A proline sits in a short loop between two beta strands of the chloroplast ATP synthase epsilon chain. It marks a site where leucines and isoleucines mix with glycines and a few charged side chains, and where an antibody Fv and a series of its variants are compared. None of them has been through an assay: the structures and the effects on binding all come from computation.

The target sequence: MTLHLCVLTPNRIVWDSEVEEIILSTNSGQIGVLRNHAPIATAVDIGILRIRLKGQWSTMALMGGLARIGNNKIIILVNDAEKSSDIDPQEARQTLETAEANSRKAEGKRKRIEADLALRRARTRVEVINFIS

The starting Fv: VH: EVQLVQSGAEVKKPGASVKVSCKASGYTFTENSMHWVRQAPGQGLEWIGYIFPLFNTATYRRKFQGRVTMTADTSTSTVYMELSSLRSEDTAVYYCARLILTVDERVLDYWGQGTLVTVSS VL: DVQVTQSPSSLSASVGDRVTITCRSSQSLYNSYLGNLLSWYLHKPGKAPQLLIYEASNRFSGVPDRFSGSGSGTDFTLTISSLQPEDFATYYCQQGKYAPFTFGQGTKVEIK

Predicted starting complex, target first:
Amino acid sequence: MTLHLCVLTPNRIVWDSEVEEIILSTNSGQIGVLRNHAPIATAVDIGILRIRLKGQWSTMALMGGLARIGNNKIIILVNDAEKSSDIDPQEARQTLETAEANSRKAEGKRKRIEADLALRRARTRVEVINFIS
Amino acid sequence: EVQLVQSGAEVKKPGASVKVSCKASGYTFTENSMHWVRQAPGQGLEWIGYIFPLFNTATYRRKFQGRVTMTADTSTSTVYMELSSLRSEDTAVYYCARLILTVDERVLDYWGQGTLVTVSS
Amino acid sequence: DVQVTQSPSSLSASVGDRVTITCRSSQSLYNSYLGNLLSWYLHKPGKAPQLLIYEASNRFSGVPDRFSGSGSGTDFTLTISSLQPEDFATYYCQQGKYAPFTFGQGTKVEIK
Repeated sequence: MTLHLCVLTPNRIVWDSEVEEIILSTNSGQIGVLRNHAPIATAVDIGILRIRLKGQWSTMALMGGLARIGNNKIIILVNDAEKSSDIDPQEARQTLETAEANSRKAEGKRKRIEADLALRRARTRVEVINFIS
Repeated sequence: EVQLVQSGAEVKKPGASVKVSCKASGYTFTENSMHWVRQAPGQGLEWIGYIFPLFNTATYRRKFQGRVTMTADTSTSTVYMELSSLRSEDTAVYYCARLILTVDERVLDYWGQGTLVTVSS
Repeated sequence: DVQVTQSPSSLSASVGDRVTITCRSSQSLYNSYLGNLLSWYLHKPGKAPQLLIYEASNRFSGVPDRFSGSGSGTDFTLTISSLQPEDFATYYCQQGKYAPFTFGQGTKVEIK
């Protein structure tokens, strides 16, 4: 039996293949998933998804969501996801600069929460394009 | 025990807006997207779009972009679809439907009873 | 948009008849994780659509054995092995692989 990964947004399939392993960022830390992993339902944090397939690692930026694991299947539903190859490096760096500036000038609880989320998303996108596997 | 209960029928004039509600029960509201589908008289089913309450995000079919807004209220487990600039061809029964997602399933499994919206001059 | 086309548009049948409805998609609906992302619904006027079959061949909970689905890729079939009085309705196929989700035009099954 092989491990099968599916990464979705609500209306789009982003990844669909057999895989050897994933490393997933959850609210309680990173978890590694190999075949025959015990069933889990967990929140997925804003962070990097690492995928090992044919001995090689690929990376993807995930913008938070849910994961369900069981029966050698992993389904990850996220608000948004981007493969490293689909991220424009210049746009990602510019977005990070904007998010940093907005974070420095955000006032009030709501504005600071919004700015923090935008900053975490922007950082994750840059991390994915700079990631060396 | 999954139930989707929609608001009652509406009669509107062209150019007006309508807001239809869909109250969900019997499942974890935030972990499943809610889709909207309509059926005009004598026509088939037409997908409009969805909202995902967990992300508070919505996606609309292109033909409705700019006229439809979907929102979710997690405190009441209710989604709303508002369609503006109504035309006679918007006369239809509007359904909400849950998209269930498990390791094995991704499908619109339970539907609301429908809300008739009539647009007439 | 991915088109799904049903055949026939309508048919007349008697209780006890075997009924076959086909659905053709303009693109493959196969997904290696979820299988063939094609669903079948039953719809009666004034009622909510009812899910019958998902992933081409899986019967939804509570759906009678007389309903079965088959096919893969672009060509799919719904079969009702012995038509019952409550089965006179309009049937829709729906593709769920590509946004926007699209429905076939419907097949009305009428009493002869």

Antibody residues are marked HC for the heavy chain or LC for the light chain, and unmarked residues belong to the target. Numbering runs sequentially along each chain. Each candidate is built on the best design so far, called the parent, and judged against it.

In the starting model, HC Tyr50 rests against that proline, Pro10. Elsewhere, CDR-H2 reaches Leu77 and Asn79, CDR-H3 lies against Arg68 and Ile75, and CDR-L1 meets Cys6 and Asp16.

The first candidate, LC A99T, is predicted to bind far more weakly. LC Ala99, in CDR-L3, only grazes Asn11, and with threonine there the model finds no reliable placement for the antibody. A branched side chain may be too bulky so near the target's loop.

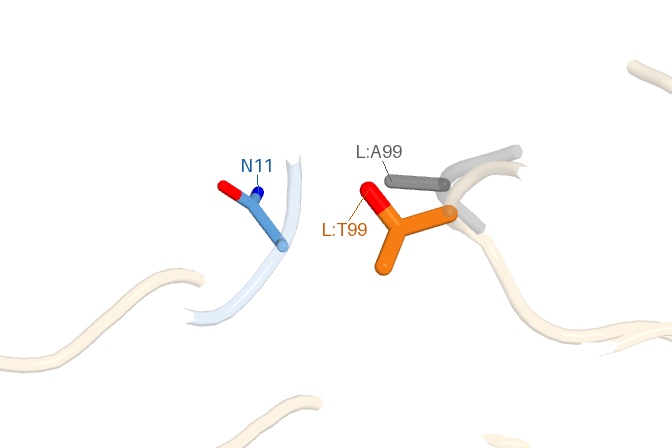
LC A99T overlaid on the parent's pose near Asn11, with the old side chain in gray, the new one in orange and the target in blue. Only one of the repeated predictions is pictured each time, with dashes for its possible hydrogen bonds; the text counts only contacts that most of the models share.

With HC L54F, computed binding drops sharply. The CDR-H2 leucine has no consistent contact with the target, and the phenylalanine version gives no trustworthy complex, so the contacts leave this loss unexplained.

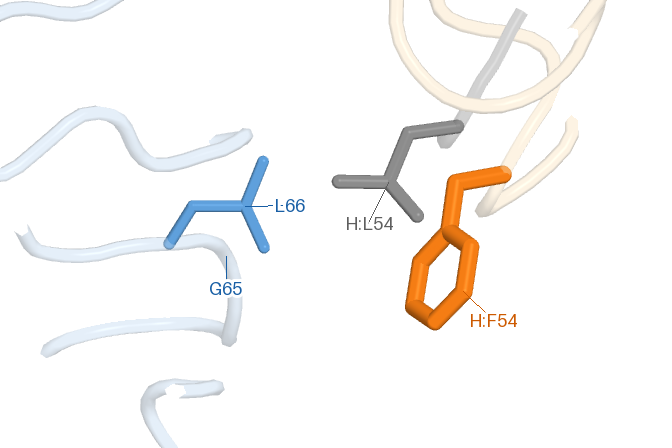
HC L54F beside the target's Gly65 and Leu66.

HC V103I underperforms in silico by a wide margin. In CDR-H3, HC Val103 lies against Arg68 and Ile69. Isoleucine adds just one carbon, yet the binding mode becomes uncertain, which suggests little room for extra branched bulk.

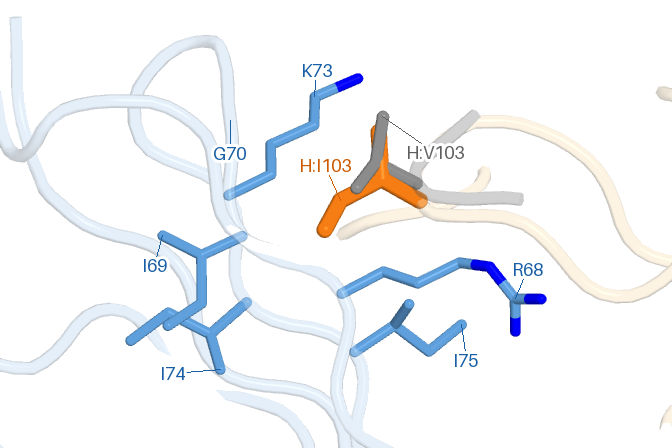
HC V103I on the parent's pose, with Arg68, Ile69, Gly70 and Lys73.

Pairing HC F55Y with LC A99L is predicted to impair binding severely. HC Phe55 covers Gly64 and Gly65, where the absence of side chains lets a ring approach the backbone, while LC Ala99 sits by Asn11. The candidate has no dependable structure, and either the added hydroxyl or the larger leucine could be responsible.

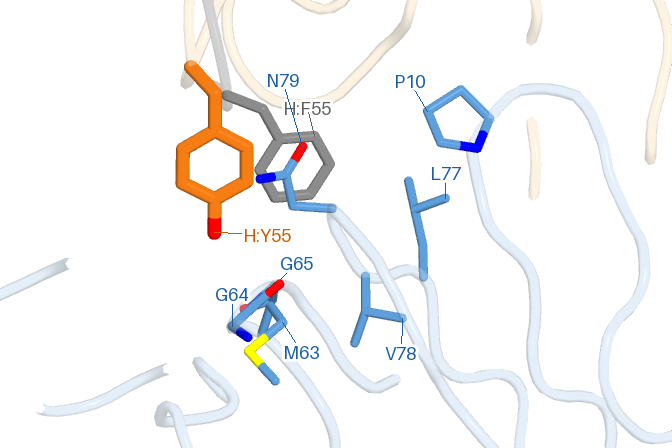
HC F55Y superimposed on the parent's pose, near Gly64, Gly65 and Asn79.

The substitution LC Y33D is predicted to diminish binding greatly. This CDR-L1 tyrosine spans His4, Cys6, Lys73, Ile74 and Ile75. A short, charged aspartate probably cannot cover that partly greasy surface, and the model no longer settles on a complex.

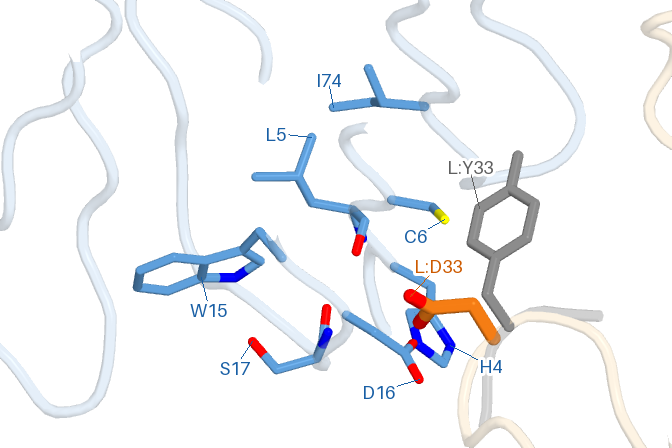
LC Y33D placed on the parent's pose among His4, Cys6, Asp16 and Ile74.

Next door, LC S32I sends computed binding steeply down. The serine donates a hydrogen bond to Asp16, which an isoleucine side chain cannot do. No reliable structure emerges, but trading a polar partner for hydrocarbon beside a carboxylate is a likely cost.

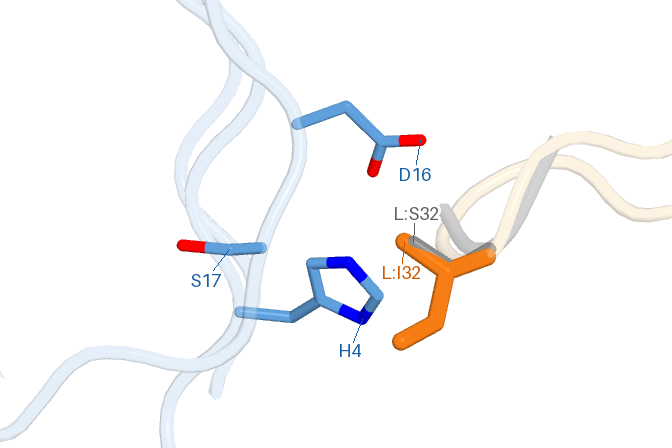
LC S32I on the parent's pose, with His4, Asp16 and Ser17.

HC R106L is predicted to bind far more tightly, and it becomes the parent. The CDR-H3 arginine only brushes Leu8, while the leucine lightly touches both Leu8 and Leu77. Such slight contact hardly accounts for so large a gain. The benefit may lie in removing a charge that is costly to bury beside hydrophobic residues.

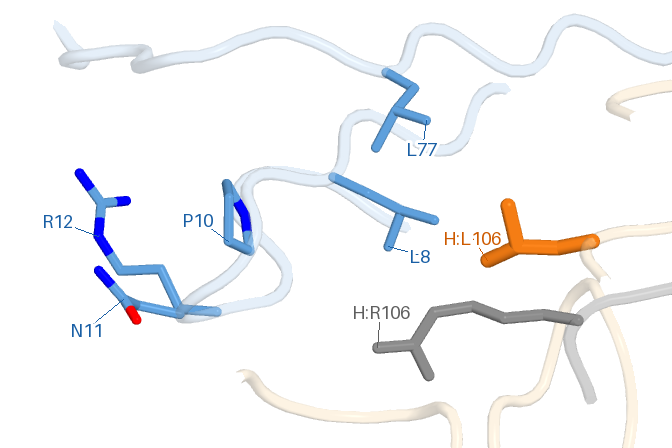
HC R106L with the target's Leu8, Pro10 and Leu77.

On this new parent, HC E31D/L101G underperforms badly in silico. HC Glu31 in CDR-H1 and HC Leu101 in CDR-H3 both hydrogen bond to Arg68 through their backbones, and the leucine also nestles against Leu66, Arg68 and Ile75. The candidate cannot be docked with confidence. Glycine would remove that packing and loosen the loop, although its effect cannot be separated from the aspartate's.

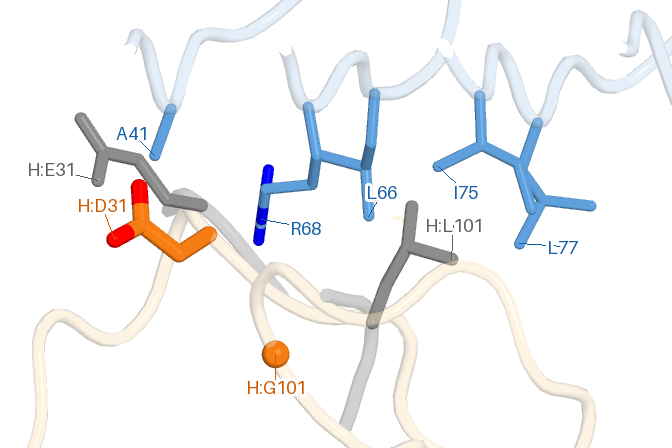
HC E31D/L101G overlaid on the parent's pose, around Leu66, Arg68 and Ile75.

HC L101I leaves computed binding about level, so the parent stays. Isoleucine preserves the backbone bond to Arg68 and the packing against Arg68 and Ile75, while exchanging Leu66 for Leu77. Either shape of aliphatic side chain seems to suit this patch.

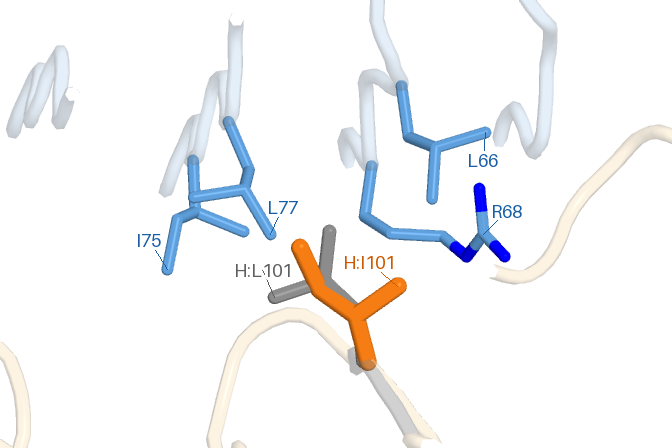
HC L101I amid Leu66, Arg68, Ile75 and Leu77.

With HC V103Q, the antibody is predicted to bind more weakly. In the current parent the valine contacts Arg68, Ile69, Gly70 and Lys73, whereas glutamine retains only Gly70. Taken with the earlier isoleucine result, this points to a need for a side chain that is compact as well as nonpolar.

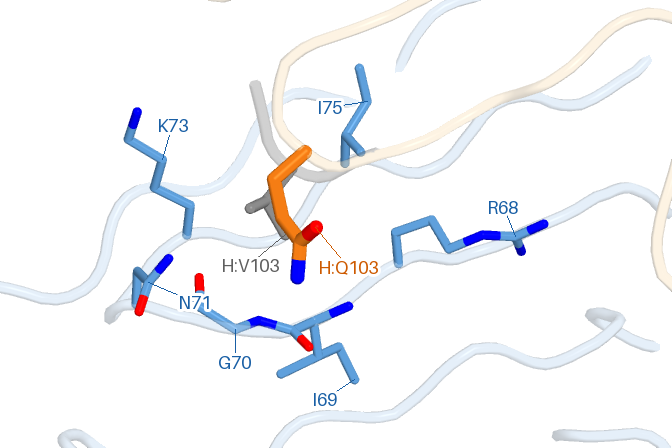
HC V103Q next to Arg68, Ile69, Gly70 and Lys73.

HC S33V is predicted to improve binding and is carried forward. The CDR-H1 serine skims Leu66, and valine extends that light contact to Leu77, plausibly making a better neighbor for leucines than a hydroxyl does. The interface also shifts elsewhere: LC Ser32 gains a backbone hydrogen bond to Asp16, while HC Phe55 loses its packing with Val44 and HC Val103 with Lys73.

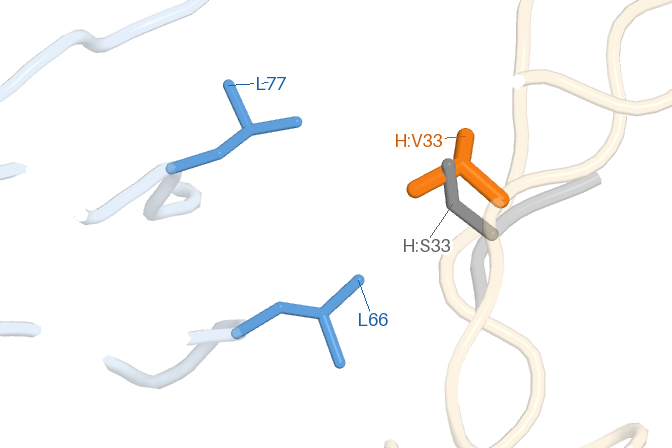
HC S33V alongside Leu66 and Leu77.

For HC T57S, predicted binding is essentially unchanged, and threonine is retained. Both residues hydrogen bond to Asn79 from CDR-H2, so the shared hydroxyl appears to matter more than threonine's methyl group.

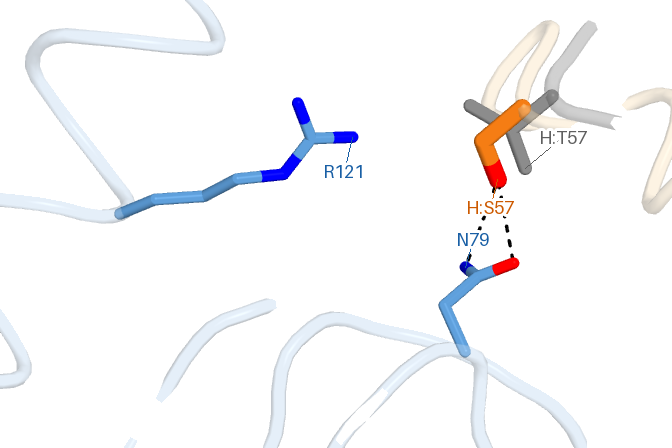
HC T57S with Asn79 and Arg121.

HC F52I roughly matches the parent in silico and is not adopted. The CDR-H2 phenylalanine lies across Gly65, Leu66, Leu77, Val78 and Asn79, and isoleucine keeps all but the leucines. LC Ser32 also loses its backbone bond to Asp16. A new hydrogen bond from HC Thr59 to Asn79 may offset these losses.

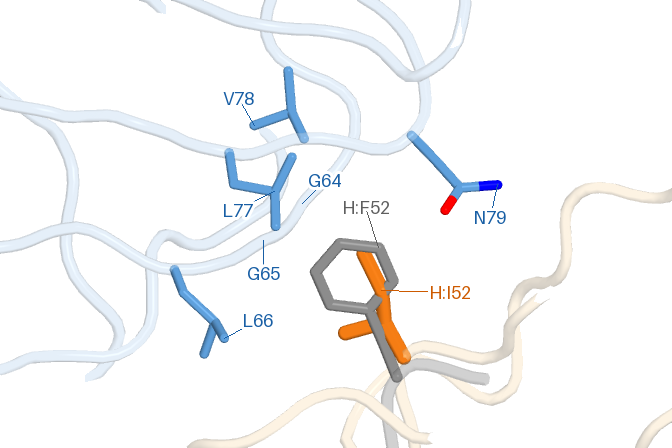
HC F52I against Gly65, Leu66, Leu77, Val78 and Asn79.

Together, LC N31T/K97L are predicted to boost binding, and both enter the parent. In CDR-L3, LC Lys97 has only glancing contact with Pro10 and Ile13, whereas leucine packs against Ile13. In CDR-L1, LC Asn31 grazes Cys6, Leu8, Ile13 and Asp16, and threonine keeps just the latter two. Meanwhile Asp16 loses its hydrogen bond with the LC Ser32 side chain and gains one with the LC Tyr33 backbone. The hydrophobic contact at Ile13 is an appealing explanation, but neither substitution is tested alone.

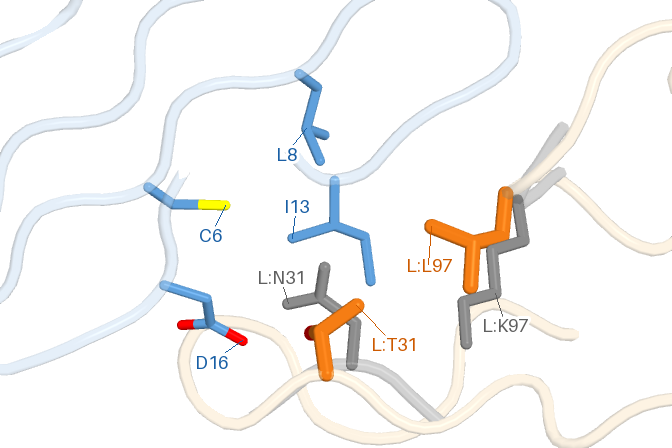
LC N31T/K97L with Cys6, Leu8, Ile13 and Asp16.

Computed binding holds about steady with HC T102Q, which is not kept. Threonine and glutamine alike make only marginal contact with Arg68 and Ile75 from CDR-H3. LC Tyr33 picks up hydrogen bonds to the backbones of Ile74 and Ile75, with no evident benefit.

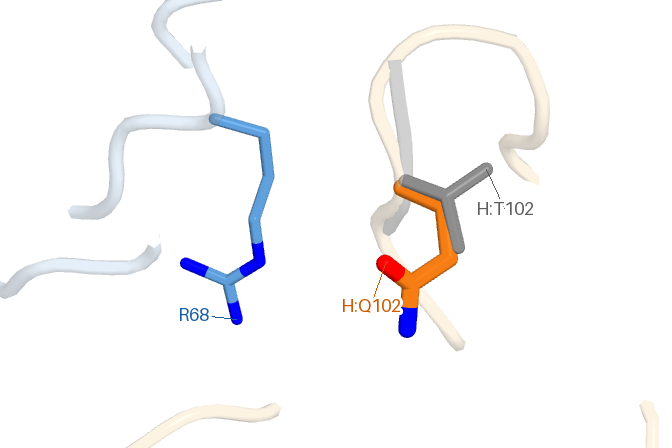
HC T102Q beside Arg68.

The best design overall combines HC S33V/R106L with LC N31T/K97L. It is predicted to bind far more tightly than the starting Fv, and its interface is modelled with confidence.

Its sequence: VH: EVQLVQSGAEVKKPGASVKVSCKASGYTFTENVMHWVRQAPGQGLEWIGYIFPLFNTATYRRKFQGRVTMTADTSTSTVYMELSSLRSEDTAVYYCARLILTVDELVLDYWGQGTLVTVSS VL: DVQVTQSPSSLSASVGDRVTITCRSSQSLYTSYLGNLLSWYLHKPGKAPQLLIYEASNRFSGVPDRFSGSGSGTDFTLTISSLQPEDFATYYCQQGLYAPFTFGQGTKVEIK

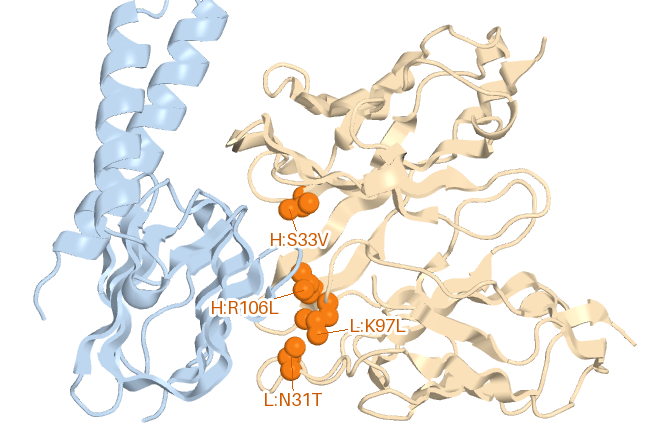
The whole final complex, with the target in pale blue, the Fv in pale orange and the side chains of HC S33V/R106L and LC N31T/K97L as orange spheres.

What the predictions favor on this target is nonpolar cover for its strands. HC 101 suits leucine or isoleucine against Arg68 and Ile75, and HC 103 a compact valine by Ile69 and Gly70. HC 52 accepts phenylalanine or isoleucine. Aromatic rings serve at HC Phe55, over Gly64 and Gly65, and at LC Tyr33, across the patch from His4 to Ile75. Pro10 is surrounded by HC Tyr50, HC Thr59, LC Ala99 and LC Phe101. Near the target's leucines, the model prefers leucine to arginine at HC 106 and valine to serine at HC 33. It also favors LC Leu97 against Ile13, at least in company with LC Thr31.

Polar contacts frame that surface: a hydroxyl at HC 57 for Asn79, a salt bridge from HC Asp104 to Lys73, and backbone hydrogen bonds from HC Glu31 and HC Leu101 to Arg68 and from CDR-L1 to Asp16. The predictions argue against enlarging LC Ala99 or HC Val103, placing isoleucine at LC 32 or aspartate at LC 33, putting phenylalanine at HC 54, and probably stripping the side chain from HC 101. Added hydrophobicity is expected to help where it meets a nonpolar neighbor and has room to fit.